Substitutions in a minibinder against a Rhodobacterales recombinase

The target was a resolvase/invertase-type recombinase catalytic domain-containing protein from Rhodobacterales.

Target sequence: MSIIWGYILEAPGRPPLAKQREVMRALGVDMSEFGTCWHDKITKGSTRPRSQLTGRNDLLLAVMEGDKVVIAAPLCLGLSERDAAWLLAELAERKVEVTVNGDLDTIKPGDDHSDMLRRVASAHNVHHVRVAKAKARAKSK

Starting binder sequence: MSEEEERELAREIRSRGFSPGEQLHIFFAFKAILAEDKERRARFRSFAPEEFREVVDELAEELGDEPLSLEKGRELLERLKEAKRR

The predicted pose of the binder on its target:
């Protein structure tokens, strides 16, 4: 029997916790305190995501071939484009199905990652532009 | 257990001064005892150290088909703490 895992990443530019939880419940993740959802919260930038995202590390420890992982948005895969690509590779190695942003973005074991990697790159570019605009506005005030 | 009781127990686990690794093992023991079916229980149990697995098995036998109460959850936590100390 496969398990449906969830992973929530609270960090700047990611959907609010309530929205991520809504996605998890809709896709069958057990959201109880001792259920199958792992969670990280980053309030400031992290230079070492693989050591700082302990909930994600616990997810990777727990998953087995045939399991499913639910992620609420491409930005929730990691703290940078490179970090998110690393997680996708690790899940592919473990032969785990990954659903990002609902059923529209499901990656089955063996599937090509090109479309998801493009979405991850786009999401991080948009985020970086948004951050840069915010910094420019703060300086001009 | 109710959602509120689960939150209370999780809060107690987080507040007892366990190391992060110890907390992870304790959470897996709880996931095992609260698992909906035997397959999930076996998977979660396998991530806990041997001394915790014994405690999980003992409590599961004591509970039978009864759901875990808050009182029994606190008892499990104390048993896990004692098992760790040995």
């Amino acid at each position: 029997m496969s398990i449906i895992w969830g992973y929530i990443l609270e960090a700047p530019g990611r959907p609010p916790l309530a929205k991520q939880r809504e996605v998890m419940r809709a896709l069958g993740v057990d959201m109880s305190e001792f259920g199958t959802c792992w969670h990280d919260k980053i309030t400031k930038g992290s230079t070492r995501p693989r050591s700082q995202l302990t909930g994600r590390n616990d997810l990777l420890l727990a998953v087995m071939e045939g399991d499913k992982v639910v992620i609420a948005a491409p930005l929730c895969l990691g703290l940078s484009e490179r970090d998110a690509a690393w997680l996708l590779a690790e899940l592919a190695e473990r032969k785990v199905e990954v659903t990002v942003n609902g059923d529209l973005d499901t990656i089955k074991p063996g599937d090509d990652h090109s479309d998801m990697l493009r979405r991850v790159a786009s999401a991080h570019n948009v985020h970086h532009v948004r951050v840069a605009k915010a910094k420019a506005r703060a300086k001009s005030k | 257990m109710s959602e509120e009781e689960e939150r209370e127990l999780a809060r107690e686990i987080r507040s007892r001064g366990f190391s992060p690794g110890e907390q992870l093992h304790i959470f897996f023991a709880f996931k095992a005892i609260l698992a909906e079916d035997k397959e999930r229980r076996a998977r979660f149990r396998s991530f806990a150290p041997e001394e915790f697995r014994e405690v999980v098995d003992e409590l599961a036998e004591e509970l039978g088909d009864e759901p875990l109460s808050l009182e029994k959850g606190r008892e499990l936590l104390e048993r896990l703490k004692e098992a760790k100390r040995r």

All structures and binding outcomes here were computed, and none was measured.

The first mutant combined L34→F and F47→W, and predicted binding was reduced relative to the parent, the starting design. Binder L34, on helix 2, had rested against target F34, while F47, on helix 3, lay against target L61 and A62. The mutant could not be placed reliably on the target. Both substitutions added bulk, so crowding was plausible, though either could have been responsible.

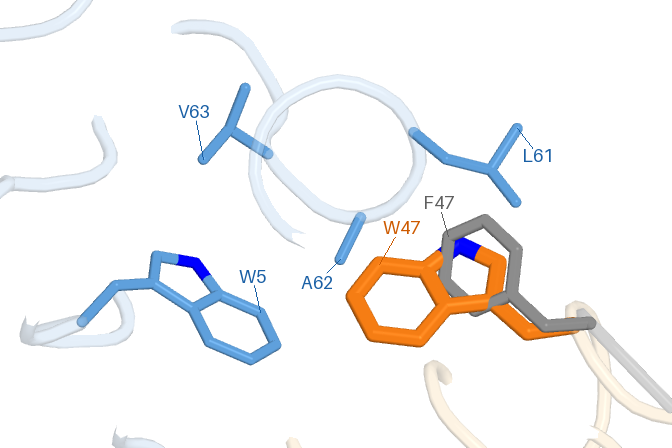
F47→W laid onto the parent's pose near target W5, L61, A62 and V63, with the old side chain gray, the new one orange and target residues blue. Only one of the repeated predictions is pictured each time, with dashes for its possible hydrogen bonds; only those that persist from model to model count as bonds in the text.

A10→L, on helix 1, was computed to be unfavorable. The alanine had sat against target E33, and with leucine the model found no dependable binding arrangement. A small side chain probably let the helix approach this target loop more closely than leucine could.

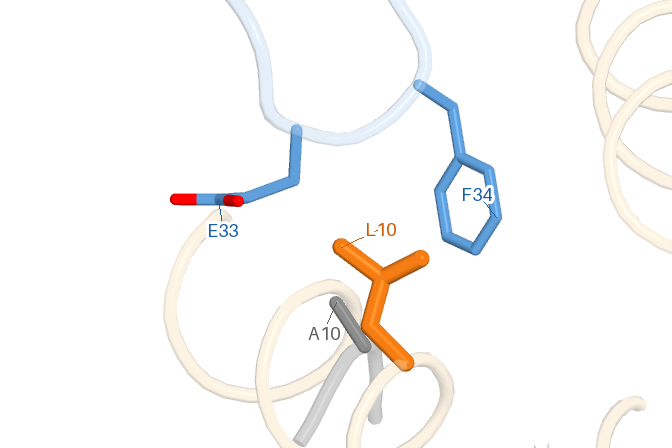
A10→L beside target E33 and F34.

E22→D, on helix 2, gave a predicted gain and became the new parent. Neither residue made a consistent contact with the target, so the contacts did not explain the result. The substitution kept the negative charge and shortened the side chain by one carbon.

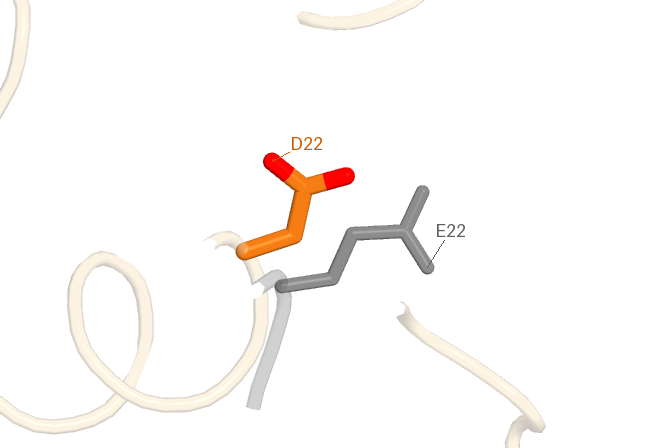
E22→D, with no target residue close enough to draw.

With L34→F alone, the modelled interaction got much weaker. The leucine had nestled against target F34, and the mutant had no trustworthy pose. Two phenylalanines can pack well together, but a rigid ring may not have fitted the space leucine occupied. This substitution was therefore enough for a loss, leaving the effect of F47→W unresolved.

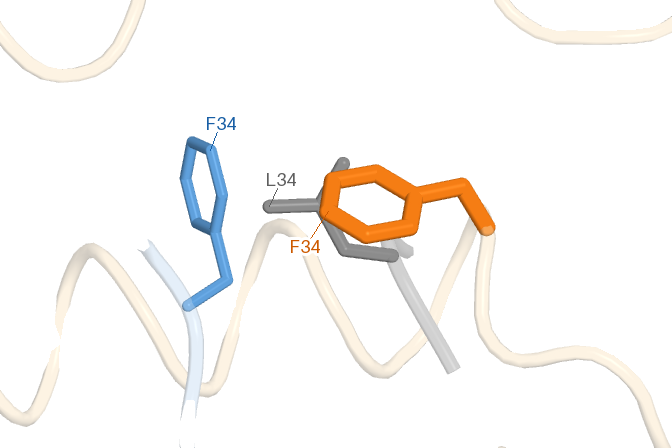
L34→F next to target F34.

Pairing K31→Y with R43→Q produced a large predicted loss. On helix 2, K31 had lain against target F34 and W38 and hydrogen-bonded to the backbone of G35. On helix 3, R43 had contacted target I3 and M64, hydrogen-bonded to the A62 backbone and formed a salt bridge with D67. No convincing complex emerged for the mutant. Tyrosine could hardly mimic lysine's flexible chain and charged tip, and glutamine could not form a salt bridge, but their effects were not separated.

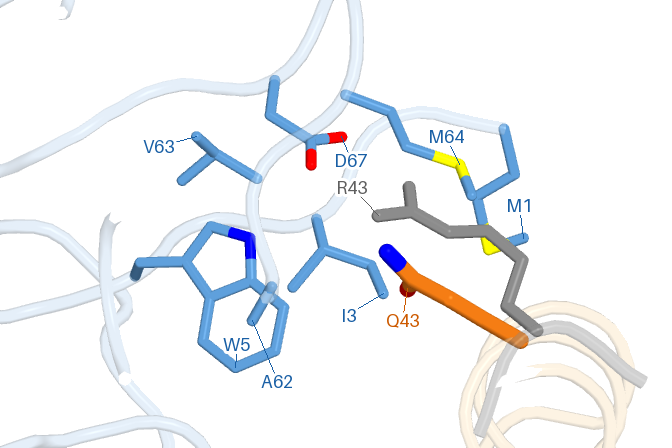
R43→Q laid onto the parent's pose, with target residues including I3, A62, M64 and D67.

Predicted binding was sharply reduced by F28→Q, on helix 2. The phenylalanine had packed against target W38, whereas the glutamine mutant's position on the target was uncertain. A polar amide was probably a poor replacement for a broad hydrophobic ring beside tryptophan.

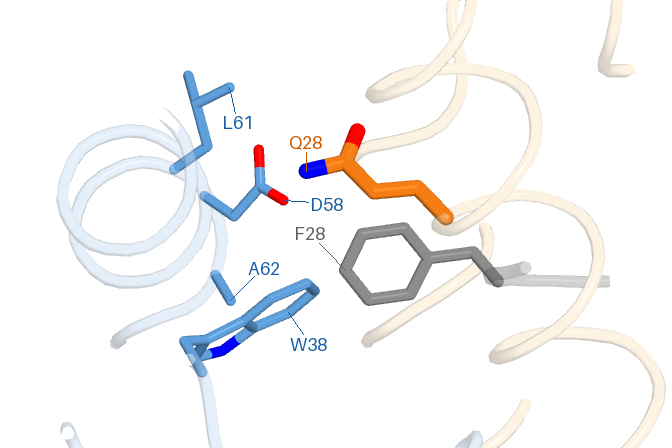
F28→Q near target W38, D58, L61 and A62.

The mutant carrying R7→L and R40→E was computed to be strongly unfavorable. R7, on helix 1, had only grazed target E33, and R40, on helix 3, had just brushed target M1 and S2. Such light contacts did little to explain why the mutant lacked a reliable pose. One possibility was charge, since both substitutions made the binder more negative near an acidic target loop containing D30 and E33.

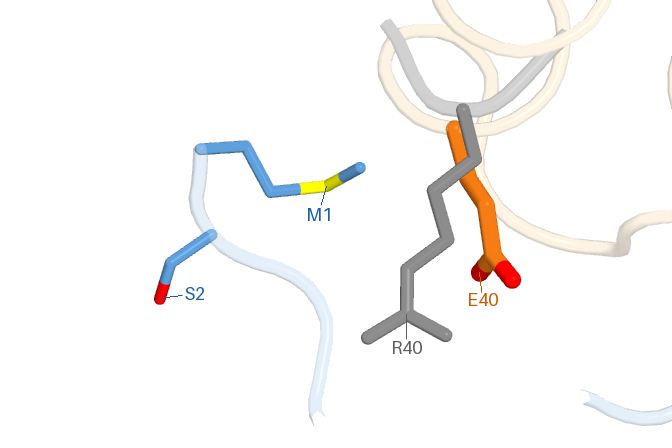
R40→E near target M1 and S2.

With E6→Q and E39→Y together, the modelled interaction got stronger, and both were carried forward. On helix 1, Q6 kept the glutamate's hydrogen bond to the target E33 backbone and its contact with F34, and also leaned against E33. On helix 3, Y39 preserved the packing and backbone hydrogen bond with target M1 and extended to S2. Binder F44 also gained a contact with target T36. Removing negative charge near E33 may have helped, as may the tyrosine's wider surface, but neither substitution was tested alone.

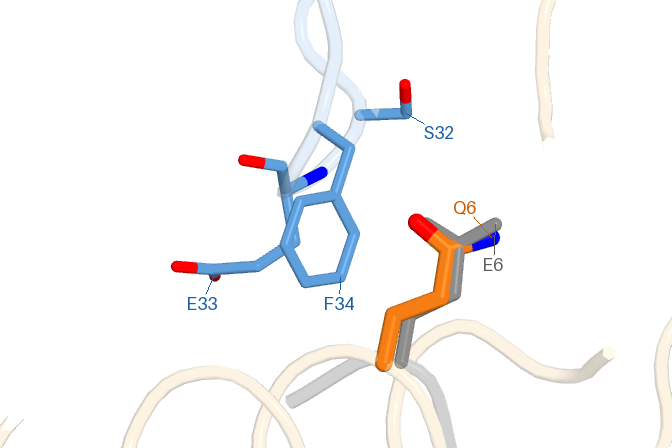
E6→Q beside target S32, E33 and F34.

A large predicted loss followed I13→L with L24→Y. I13, on helix 1, had touched target F34, and L24, on helix 2, had sat against target W38 and D58. The model could not settle on a complex for the mutant. Leucine moved the branch point of one side chain, while tyrosine added bulk and a hydroxyl to the other, and either might have spoiled a close fit.

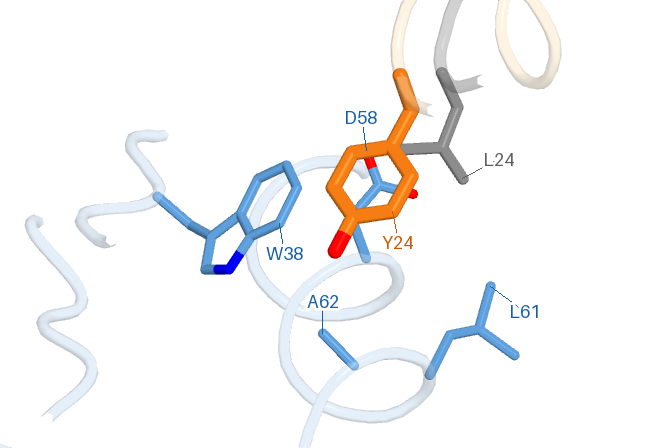
L24→Y laid onto the parent's pose near target W38, D58, L61 and A62.

I13→M with F44→D greatly reduced predicted binding. I13 had contacted target F34, while F44, on helix 3, had covered target I3, W5 and T36. The mutant yielded no credible pose. Putting a small, charged aspartate on that largely hydrophobic patch looked the likelier cause, although methionine could have contributed.

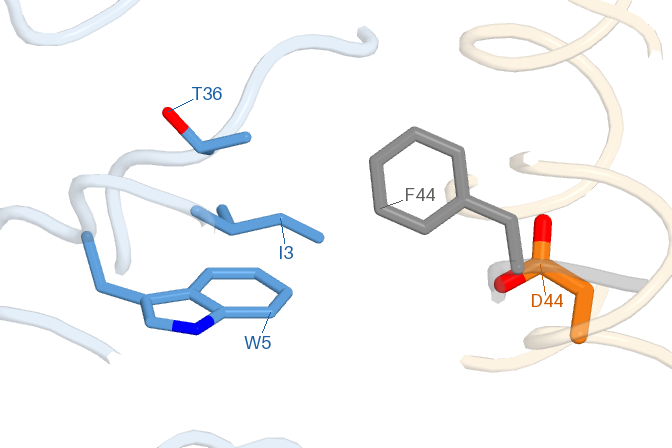
F44→D laid onto the parent's pose near target I3, W5 and T36.

Next came K31→E with F44→W, which was computed to be very unfavorable. The parent's K31 contacts with target F34, G35 and W38, and its F44 contacts with I3, W5 and T36, gave way to an uncertain arrangement. Glutamate could not donate lysine's hydrogen bond and brought negative charge toward the acidic loop, while tryptophan may have been too large. The pairing left the cause open.

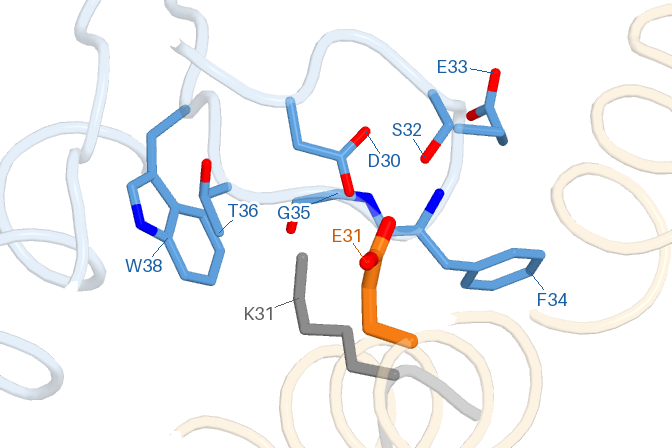
K31→E laid onto the parent's pose near target residues including E33, F34, G35 and W38.

F28→Y made the modelled interaction much weaker. In this parent, F28 lay against both target W38 and A62, while the tyrosine retained only W38. Its added hydroxyl may have been hard to accommodate there. Together with the glutamine result, this suggested that the site preferred a wholly nonpolar side chain.

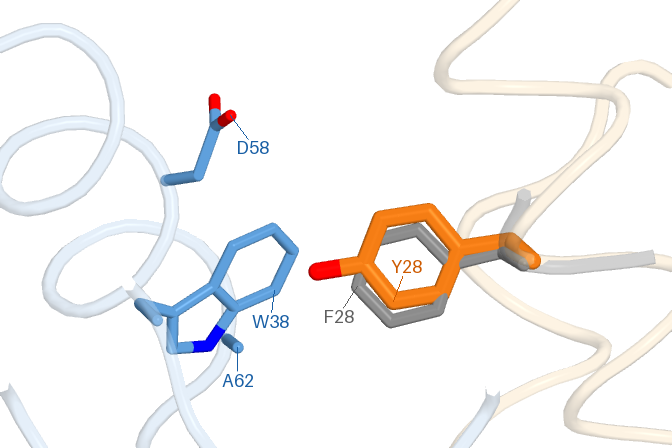
F28→Y near target W38, D58 and A62.

For F44→M, the result was a large predicted loss. Methionine still reached target W5 but gave up phenylalanine's contacts with I3 and T36. Hydrophobicity alone seemed insufficient, perhaps because a thin, flexible chain could not cover the same area as a ring.

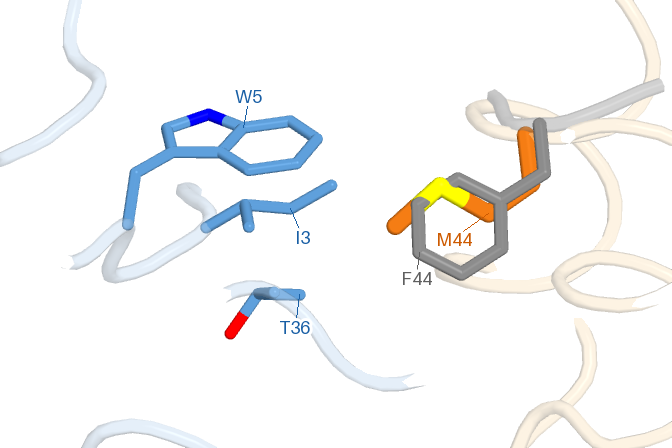
F44→M beside target I3, W5 and T36.

Predicted binding also fell steeply with F44→I. Where phenylalanine had spanned target I3, W5 and T36, isoleucine left the complex poorly defined. Being shorter and branched near the backbone, it probably could not reach across the patch.

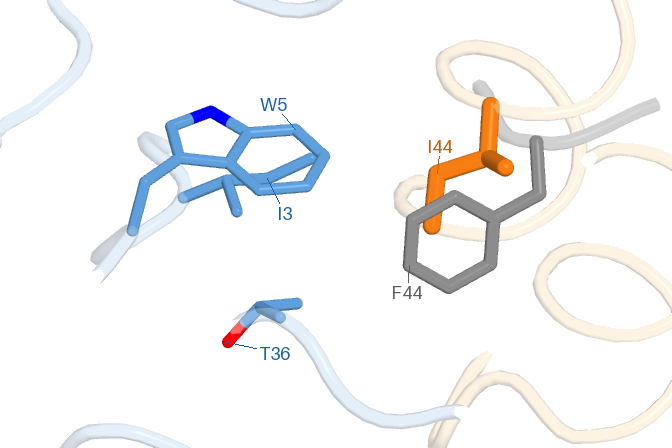
F44→I near target I3, W5 and T36.

F44→H was computed to be highly unfavorable. The mutant had no dependable pose from which to read contacts with target I3, W5 or T36. Histidine kept a flat ring, but a smaller and more polar one. Taken together, the substitutions here suggested a need for phenylalanine's size, shape and nonpolar character at once.

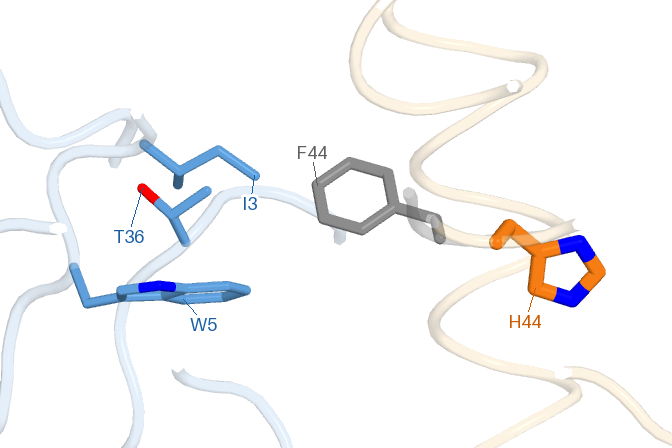
F44→H with target I3, W5 and T36.

R11→E, on helix 1, improved predicted binding and was kept. Neither arginine nor glutamate touched the target consistently, so the contacts offered no explanation. The gain did show that added negative charge was not unfavorable everywhere on the binder.

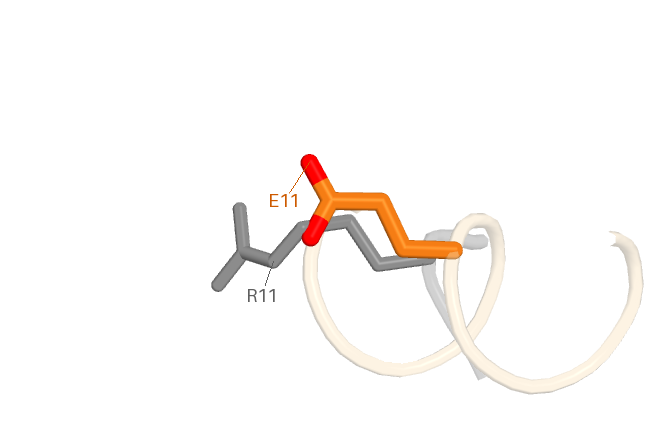
R11→E, with no target residue near enough to show.

That mutant was the best design overall, carrying E6→Q, R11→E, E22→D and E39→Y. Its modelled interface was confident, and its predicted binding was much improved over the start.

Final binder sequence: MSEEEQRELAEEIRSRGFSPGDQLHIFFAFKAILAEDKYRRARFRSFAPEEFREVVDELAEELGDEPLSLEKGRELLERLKEAKRR

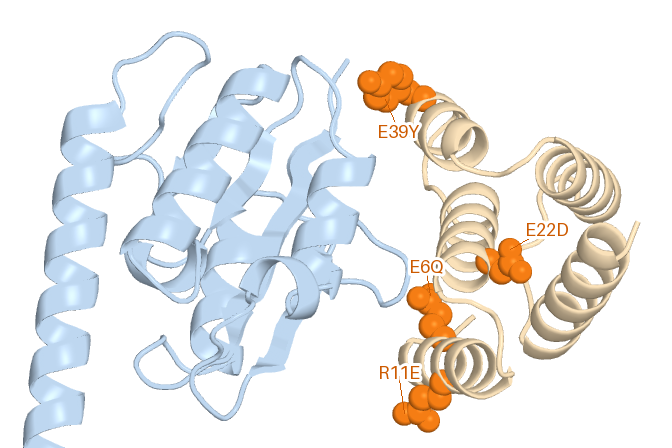
The whole final complex, with the target pale blue, the binder pale orange and side chains that differ from the start as orange spheres.

The predictions favored a binder that enclosed target F34 and covered the hydrophobic surface around W38, I3 and W5. In the final model, binder Q6, A10, I13, F27, F30, K31 and L34 surrounded target F34. Binder L24, F28 and K31 met W38, F44 spanned I3, W5 and T36, and F47 lay against A62 and M64. Single substitutions gave the clearest preferences: phenylalanine at binder positions 28 and 44, small alanine at 10, and leucine over phenylalanine at 34.

Around that core, the favored design placed positive side chains against the target's acidic residues, with salt bridges from binder R14 to E33, R40 to D30 and R43 to D67. K31 hydrogen-bonded to the target G35 backbone, while neutral Q6 beside E33 and aromatic Y39 at the target's N-terminus were favored as a pair. These polar preferences were less certain, resting on paired substitutions or, for R14, on the modelled contact alone. The predictions argued against extra bulk at binder positions 10 and 34, polar groups at 28 and 44, smaller aliphatic replacements for F44 and, more tentatively, the loss of positive charge facing the target.